The target is ion-translocating oxidoreductase complex subunit B, from bacteria.

Target sequence: MSLVDDIDARLPQTQCGQCNYPGCRPYAEAIARGEADINQCPPGGQSGIDALAELLGRASKSLNPDHGVYQPPRVAWIDESICIGCTKCIQACPVDAIVGARQRMHTVIADECTGCDLCLDPCPVDCIHMLPTEREQEPPEARARRRALARDRYRQRNQRLARRRAEDNARRAERRSRRQASPSVLPDREQRRARALAAMERARRRRRSRQSDPNP

Starting minibinder sequence: SMELLNEAFDTVVEIVEEFDKNGPGSRESLEKYASDLQESMDFIKENGLSEQLYNAALKLKAEVERELQ

Co-folded model of the target and the binder:
């Protein structure tokens, strides 16, 4: 187990970015390198700071207010009667806790939600609310399981998004390569249209080239 | 059983992403989504996983089936 692993294990796995790092593990890495202080995680609260201080053999300190304030644990709830299905909340959720279908309502899997509230600002109709939970009172082993799940969901989400970006980049590169290998007839659509009109005017009807138009 | 739970989440998330990207698709695609969601729900139930994930999958399946109507 590395020092980074030990630090990360003491973080709440909210994945909210309030510490100004892109996830809990990058913050843990920065602490281990001496680049970040132990008091930059509001969701972890004072008890989280004390645990980090103990791990590192340092004096504890109070939460840095530049990063926010501690709030009791909450989970998102979507008012489905107002939701318009725009998918902005799905895109914002760091742990894939929101499911639904485009132009339909969306719903939160409360057990997976970390309470980061990142979904609130993107919602164009303000249909998402943060509700209190009993998580502050949860047993340590339940807390550890919930945090482990949140860590796994964030990692899987990032891997999925990276895979999608690589697929999109490859598709764009393939299109560029095809254009270079087949010099374009410019404009190809205009040329096809002109031929079709001339053909109709000359009354040929034996066969239609079904140009699949560029139905992408 | 964290691996099993993550596998169930990943399956549901992939369906959400496909439905989000494509919207109402072909009838064949929608029937496949409904079938895949039912299999995920059965897996979640058989392994005593998350009830909330089960209910979310059920809601998503209901939306897919509404598109089939």
């Amino acid at each position: 187990m590395s020092l980074v692993d030990d630090i990360d294990a003491r973080l709440p796995q909210t994945q909210c970015g309030q510490c100004n790092y892109p996830g809990c593990r990058p913050y843990a890495e920065a602490i281990a390198r001496g680049e970040a202080d132990i008091n930059q995680c509001p969701p972890g609260g004072q008890s989280g700071i004390d645990a980090l201080a103990e791990l590192l053999g340092r004096a504890s300190k109070s939460l840095n207010p530049d990063h926010g304030v501690y709030q009791p644990p909450r989970v998102a709830w979507i008012d489905e009667s107002i939701c318009i299905g725009c998918t902005k909340c799905i895109q914002a959720c760091p742990v894939d806790a929101i499911v639904g279908a485009r132009q339909r309502m969306h719903t939160v899997i409360a057990d997976e939600c970390t309470g980061c509230d990142l979904c609130l600002d993107p919602c164009p109709v303000d249909c998402i609310h943060m509700l209190p939970t009993e998580r502050e009172q949860e047993p340590p082993e339940a807390r550890a399981r919930r945090r482990a799940l949140a860590r796994d969901r964030y990692r899987q989400r990032n891997q999925r998004l990276a895979r999608r970006r690589a697929e999109d980049n490859a598709r764009r590169a393939e299109r560029r390569s095809r254009r270079q290998a087949s010099p374009s007839v410019l404009p190809d659509r205009e040329q096809r249209r002109a031929r079709a009109l001339a053909a109709m005017e000359r009354a040929r009807r034996r066969r239609r080239s079904r140009q699949s138009d560029p139905n992408p | 059983s964290m691996e099993l739970l993550n596998e169930a989440f990943d399956t549901v998330v992939e369906i959400v992403e496909e439905f989000d990207k494509n919207g109402p698709g072909s009838r064949e695609s929608l029937e496949k989504y409904a079938s895949d969601l039912q299999e995920s729900m059965d897996f979640i139930k058989e392994n005593g996983l998350s009830e909330q994930l089960y209910n979310a999958a059920l809601k998503l399946k209901a939306e897919v089936e509404r598109e089939l109507q």

All structures and outcomes here are computed predictions, untested by experiment.

The first variant puts tryptophan in place of Asp10, in the binder's first helix, and is predicted to bind much more weakly. The aspartate only grazes target Gln156, whereas tryptophan lies against target Asp96 and Arg160. The binder shifts, perhaps to accommodate the bulky ring, and its Phe9, Val13 and Glu14 lose contact with target Glu112, Arg160 and Arg163, respectively. The starting sequence remains the working design.

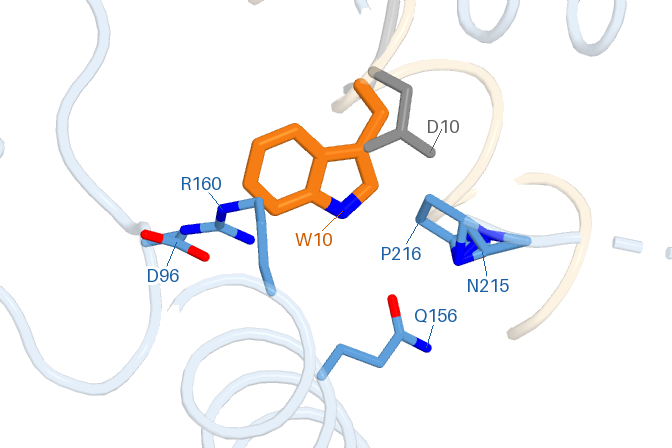
Tryptophan (orange) in place of Asp10 (gray, overlaid on the new pose), with target residues including Asp96, Gln156 and Arg160 in blue. In every panel, a dashed line is a polar contact in that particular model; a bond that most other predictions lack is treated as absent in the text.

Asparagine in place of loop residue Gly23, together with phenylalanine in place of Glu67 in the third helix, is predicted to destabilize the complex greatly. Gly23 lightly touches target Arg102, and Glu67 forms a salt bridge with target Arg104 that phenylalanine cannot supply. The variant has no reliable pose, and either substitution could be responsible.

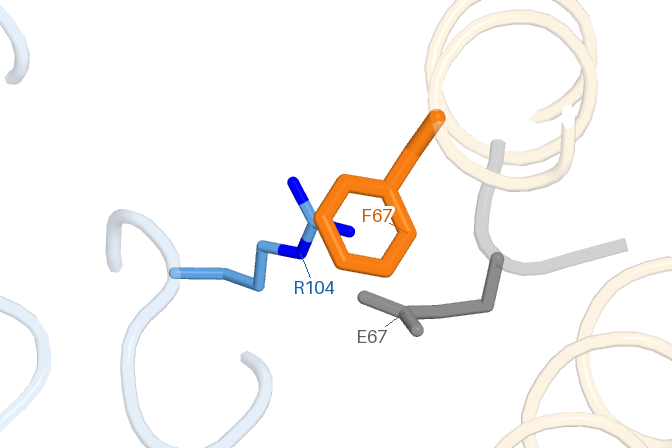
Phenylalanine in place of Glu67, overlaid on the earlier pose beside target Arg104.

With isoleucine in place of Asn6 in the first helix and leucine in place of Glu67, predicted binding is far weaker. Neither hydrocarbon side chain can reproduce the polar contacts it replaces: hydrogen bonds from Asn6 to target Asp152 and Arg153, and the salt bridge to target Arg104. That is a plausible cause, although the variant's own contacts are uncertain.

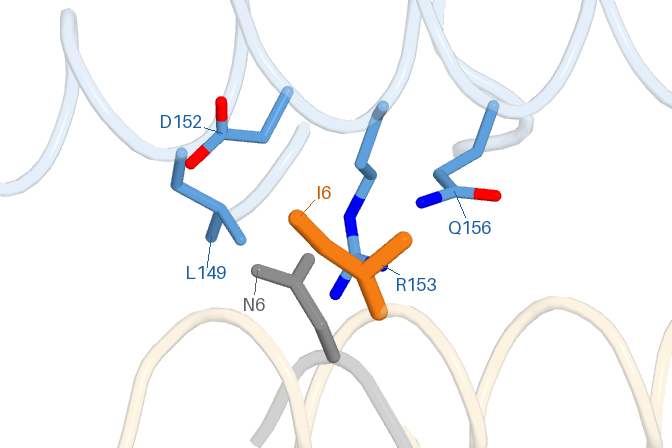
Isoleucine in place of Asn6, with target Leu149, Asp152, Arg153 and Gln156.

Glutamate in place of Asn6 and aspartate in place of Glu17, both in the first helix, are predicted to destabilize the complex severely. No dependable pose emerges. The added negative charge may repel target Asp152, while the shorter aspartate may not reach target Arg160 and Arg164, the salt-bridge partners of Glu17.

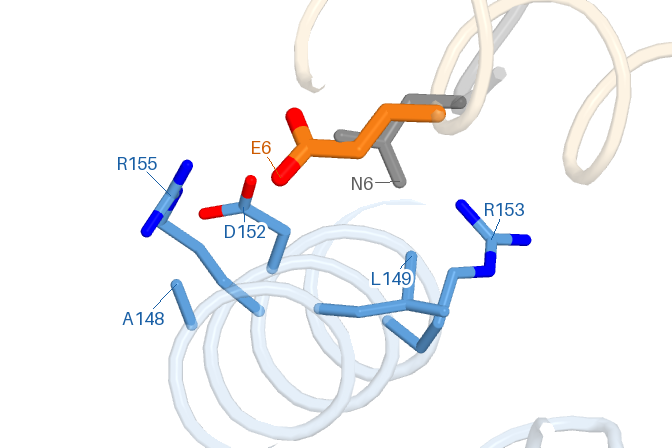
Glutamate in place of Asn6, overlaid on the earlier pose near target Leu149, Asp152 and Arg153.

Glutamine in place of Asp20, late in the first helix, leaves predicted binding about the same. Glutamine keeps the contact with target Thr87 and, along with binder Val16, also meets target Ile90. Binder Asn6 loses its hydrogen bond to target Asp152, which may offset the added packing. The substitution is not kept.

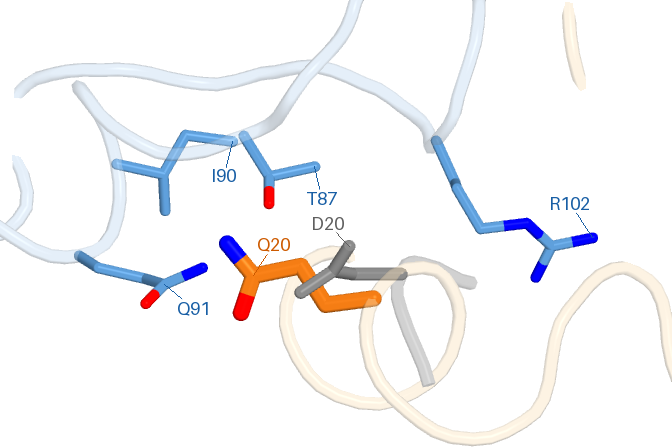
Glutamine in place of Asp20, with target Thr87, Ile90, Gln91 and Arg102.

A variant with proline in place of Phe9, midway along the first helix, is predicted to bind far more weakly and cannot be placed with confidence. The phenyl ring rests against target Glu112 and Arg153. Proline removes that surface and, lacking a backbone amide hydrogen, probably disturbs the helix too.

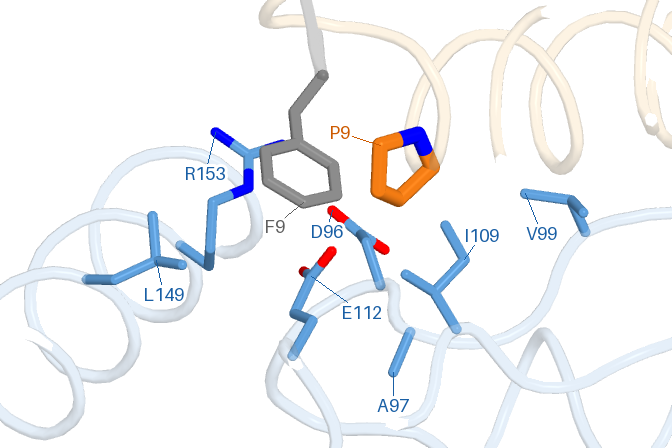
Proline in place of Phe9, overlaid on the earlier pose near target Ile109, Glu112 and Arg153.

Lysine in place of Val13 in the first helix, paired with histidine in place of Leu60 in the third, is predicted to destabilize the complex greatly. Val13 sits against target Asp96 and Arg160, and Leu60 brushes target Gly100 and Ala101. A positive charge near that arginine, or a polar ring at the nonpolar patch, could be unfavorable, but there is no trustworthy pose to show it.

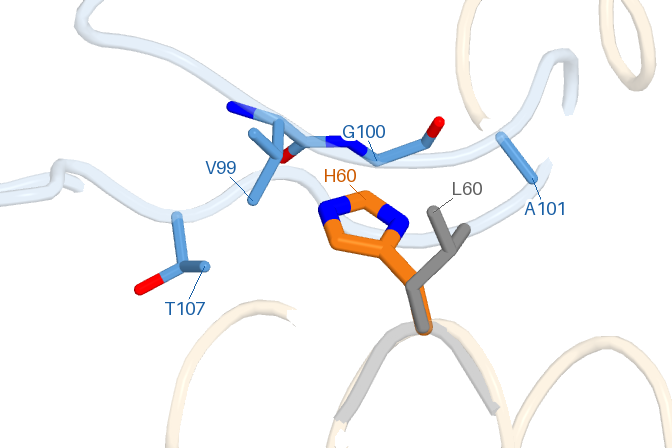
Histidine in place of Leu60, overlaid on the earlier pose near target Val99, Gly100, Ala101 and Thr107.

Isoleucine in place of Val13, paired with glycine in place of loop residue Pro24, is predicted to stabilize the complex greatly. Isoleucine meets the same target residues, Asp96 and Arg160, with a slightly larger side chain, and glycine just reaches target Arg104, where proline had no steady contact. Binder Val16 moves from target Val99 to Ala101, and binder Asp20 from target Thr87 to Arg102. Binder Phe19 gains target Arg104, while binder Ala56 loosens against target Ile109. Fuller packing, a more flexible loop or both may account for the gain. This variant becomes the working design.

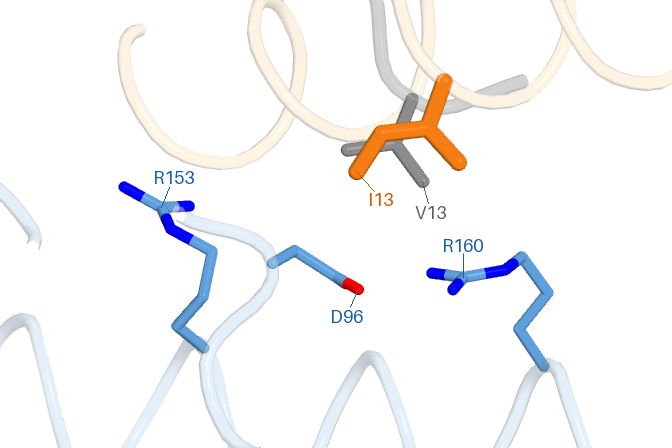
Isoleucine in place of Val13, with target Asp96, Arg153 and Arg160.

With valine in place of Lys59 and methionine in place of Leu60, both in the third helix, the design is predicted to bind much more weakly. In the working design, Lys59 forms a salt bridge with target Glu80 and leans on target Met105, while Leu60 lies against target Val99 and Met105. The variant shifts, leaving valine grazing target Arg204 and methionine against target Met200. Losing the charge pair may help dislodge the helix.

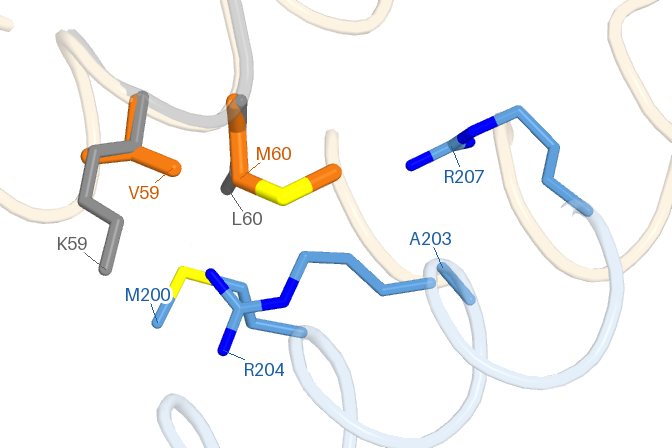
Valine in place of Lys59 and methionine in place of Leu60, with the old binder overlaid on the new pose near target Met200 and Arg204.

Aspartate in place of Asn6 and tyrosine in place of Lys59 are predicted to destabilize the complex severely, and the binder's position becomes uncertain. Aspartate would bring a like charge to target Asp152, a hydrogen-bond partner of Asn6, and tyrosine cannot form the salt bridge to target Glu80. Either could explain the result.

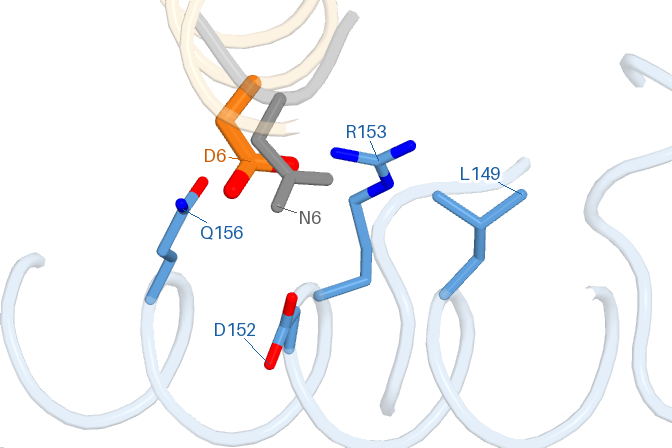
Aspartate in place of Asn6, overlaid on the earlier pose near target Asp152, Arg153 and Gln156.

A third-helix variant with tryptophan in place of Gln52 and aspartate in place of Ala56 is predicted to bind far more weakly, with no well-defined pose. Gln52 hydrogen-bonds to the backbone of target Ala110 and Asp111 and to the latter's side chain, a network tryptophan is unlikely to match. Ala56 skims target Val99, Thr107 and Ile109, a largely nonpolar surface where burying a charge would probably be costly.

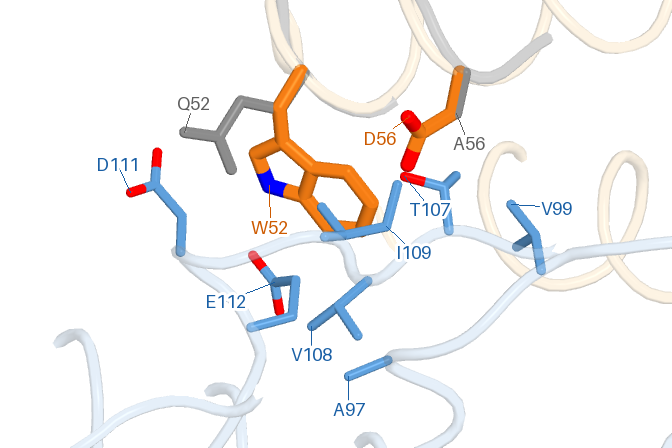
Tryptophan in place of Gln52 and aspartate in place of Ala56, overlaid on the earlier pose near target Val99, Ile109 and Asp111.

Arginine in place of Phe9 makes little difference to predicted stability. Like the phenyl ring, it rests on target Ile109 and Arg153. It also forms a salt bridge with target Glu112 and a hydrogen bond to the backbone of target Asp96. The pose shifts, adding packing from binder Gln52 and Lys59 to target Ala110 and Glu80, respectively. These gains may be canceled by the like charge of target Arg153 and the separation of binder Ile13 from target Arg160. The working design keeps phenylalanine.

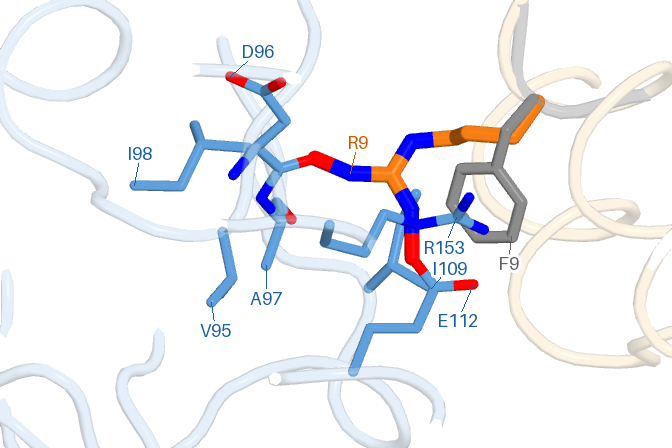
Arginine in place of Phe9, with the old binder overlaid on the new pose near target Asp96, Ile109, Glu112 and Arg153.

Asparagine in place of Leu53, in the third helix, is predicted to destabilize the complex greatly, leaving the pose unresolved. Leucine has only marginal contact with target Ile109, so the interface does not explain an effect this large. Asparagine favors helices less and may weaken the binder's own fold.

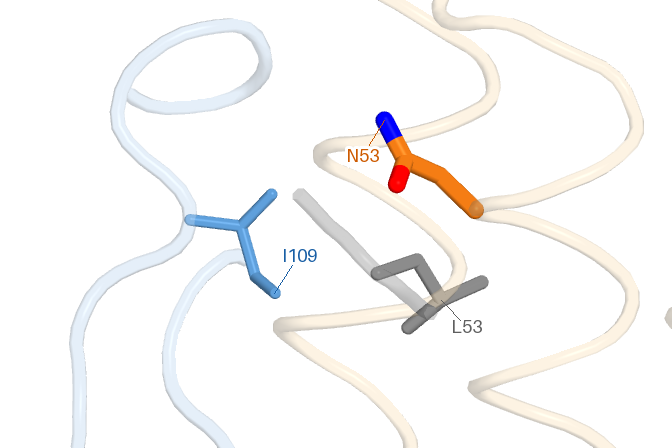
Asparagine in place of Leu53, overlaid on the earlier pose beside target Ile109.

With phenylalanine in place of Tyr33, in the second helix, the design is predicted to bind more tightly. Tyrosine scarcely reaches target Ala101, whereas phenylalanine settles against it. Removing the hydroxyl probably makes the ring a better partner for alanine's methyl group. The substitution joins the working design.

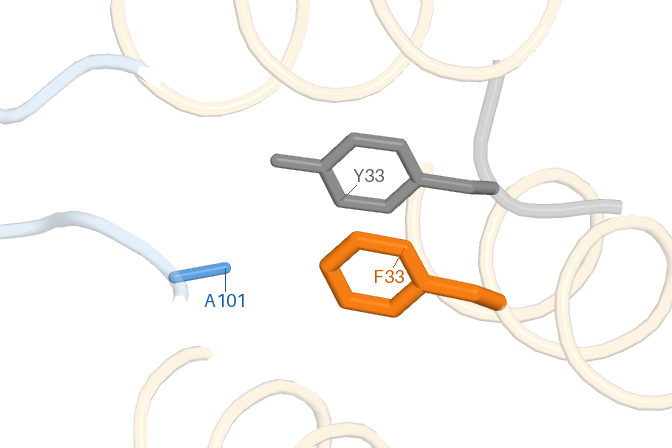
Phenylalanine in place of Tyr33, beside target Ala101.

Glutamate in place of Leu4 in the first helix, combined with leucine in place of Ala56, gives much weaker predicted binding. Position 4 has no steady target contact before or after. Leu56 extends alanine's packing from target Val99 to Thr107 and Ile109, and binder Gln52 gains a hydrogen bond to target Asp111. However, binder Leu60 leaves target Gly100, and binder Glu63 loses its hydrogen bond to the backbone of target Met105. Leucine may wedge the helix away, or glutamate may unsettle the binder itself. Neither is kept.

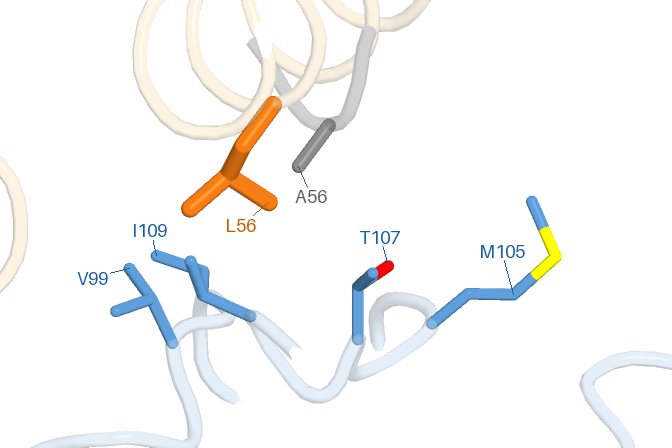
Leucine in place of Ala56, with target Val99, Met105, Thr107 and Ile109.

The best design overall has isoleucine in place of Val13, glycine in place of Pro24 and phenylalanine in place of Tyr33. It is predicted to bind much more tightly than the starting design, with a confidently modelled interface.

Final sequence: SMELLNEAFDTVIEIVEEFDKNGGGSRESLEKFASDLQESMDFIKENGLSEQLYNAALKLKAEVERELQ

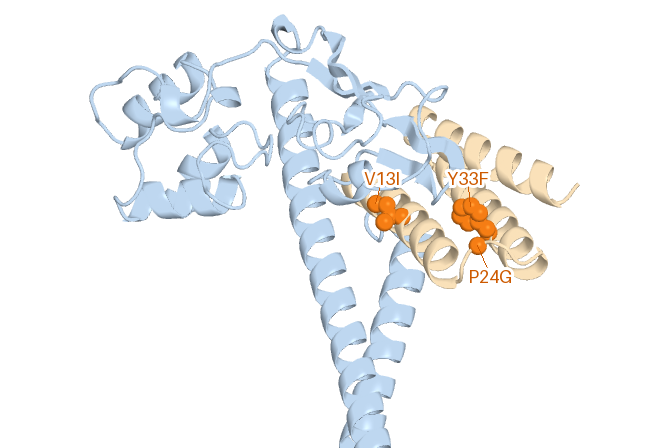
The final complex, with the target pale blue, the binder pale orange and side chains that differ from the start as orange spheres.

The predictions favor a binder that combines close nonpolar packing with matched polar contacts. On its first helix, they favor Asn6 bonding to target Asp152, a large side chain at position 9 (phenylalanine or arginine) over target Ile109 and Glu112, and a branched nonpolar residue at 13. Acidic residues at 10, 14 and 17 pair with target Arg153, Arg163 and Arg160/Arg164, respectively. Binder Val16, Phe19 and Phe33 gather around target Ala101, and the backbone of binder Gly24 bonds to target Arg104, although Gly24's benefit is not separated from Ile13's.

On the third helix, the favored pattern is Gln52 and Glu63 bonding to target backbone, Lys59 and Glu67 pairing with target Glu80 and Arg104, a small residue at 56, and leucines at 53 and 60. The clearest things to avoid are tryptophan at 10, proline at 9 and asparagine at 53. Acidic or hydrophobic residues at 6, charge or bulk at 56, and loss of charge at 59 or 67 also look unfavorable, though that evidence comes only from paired substitutions.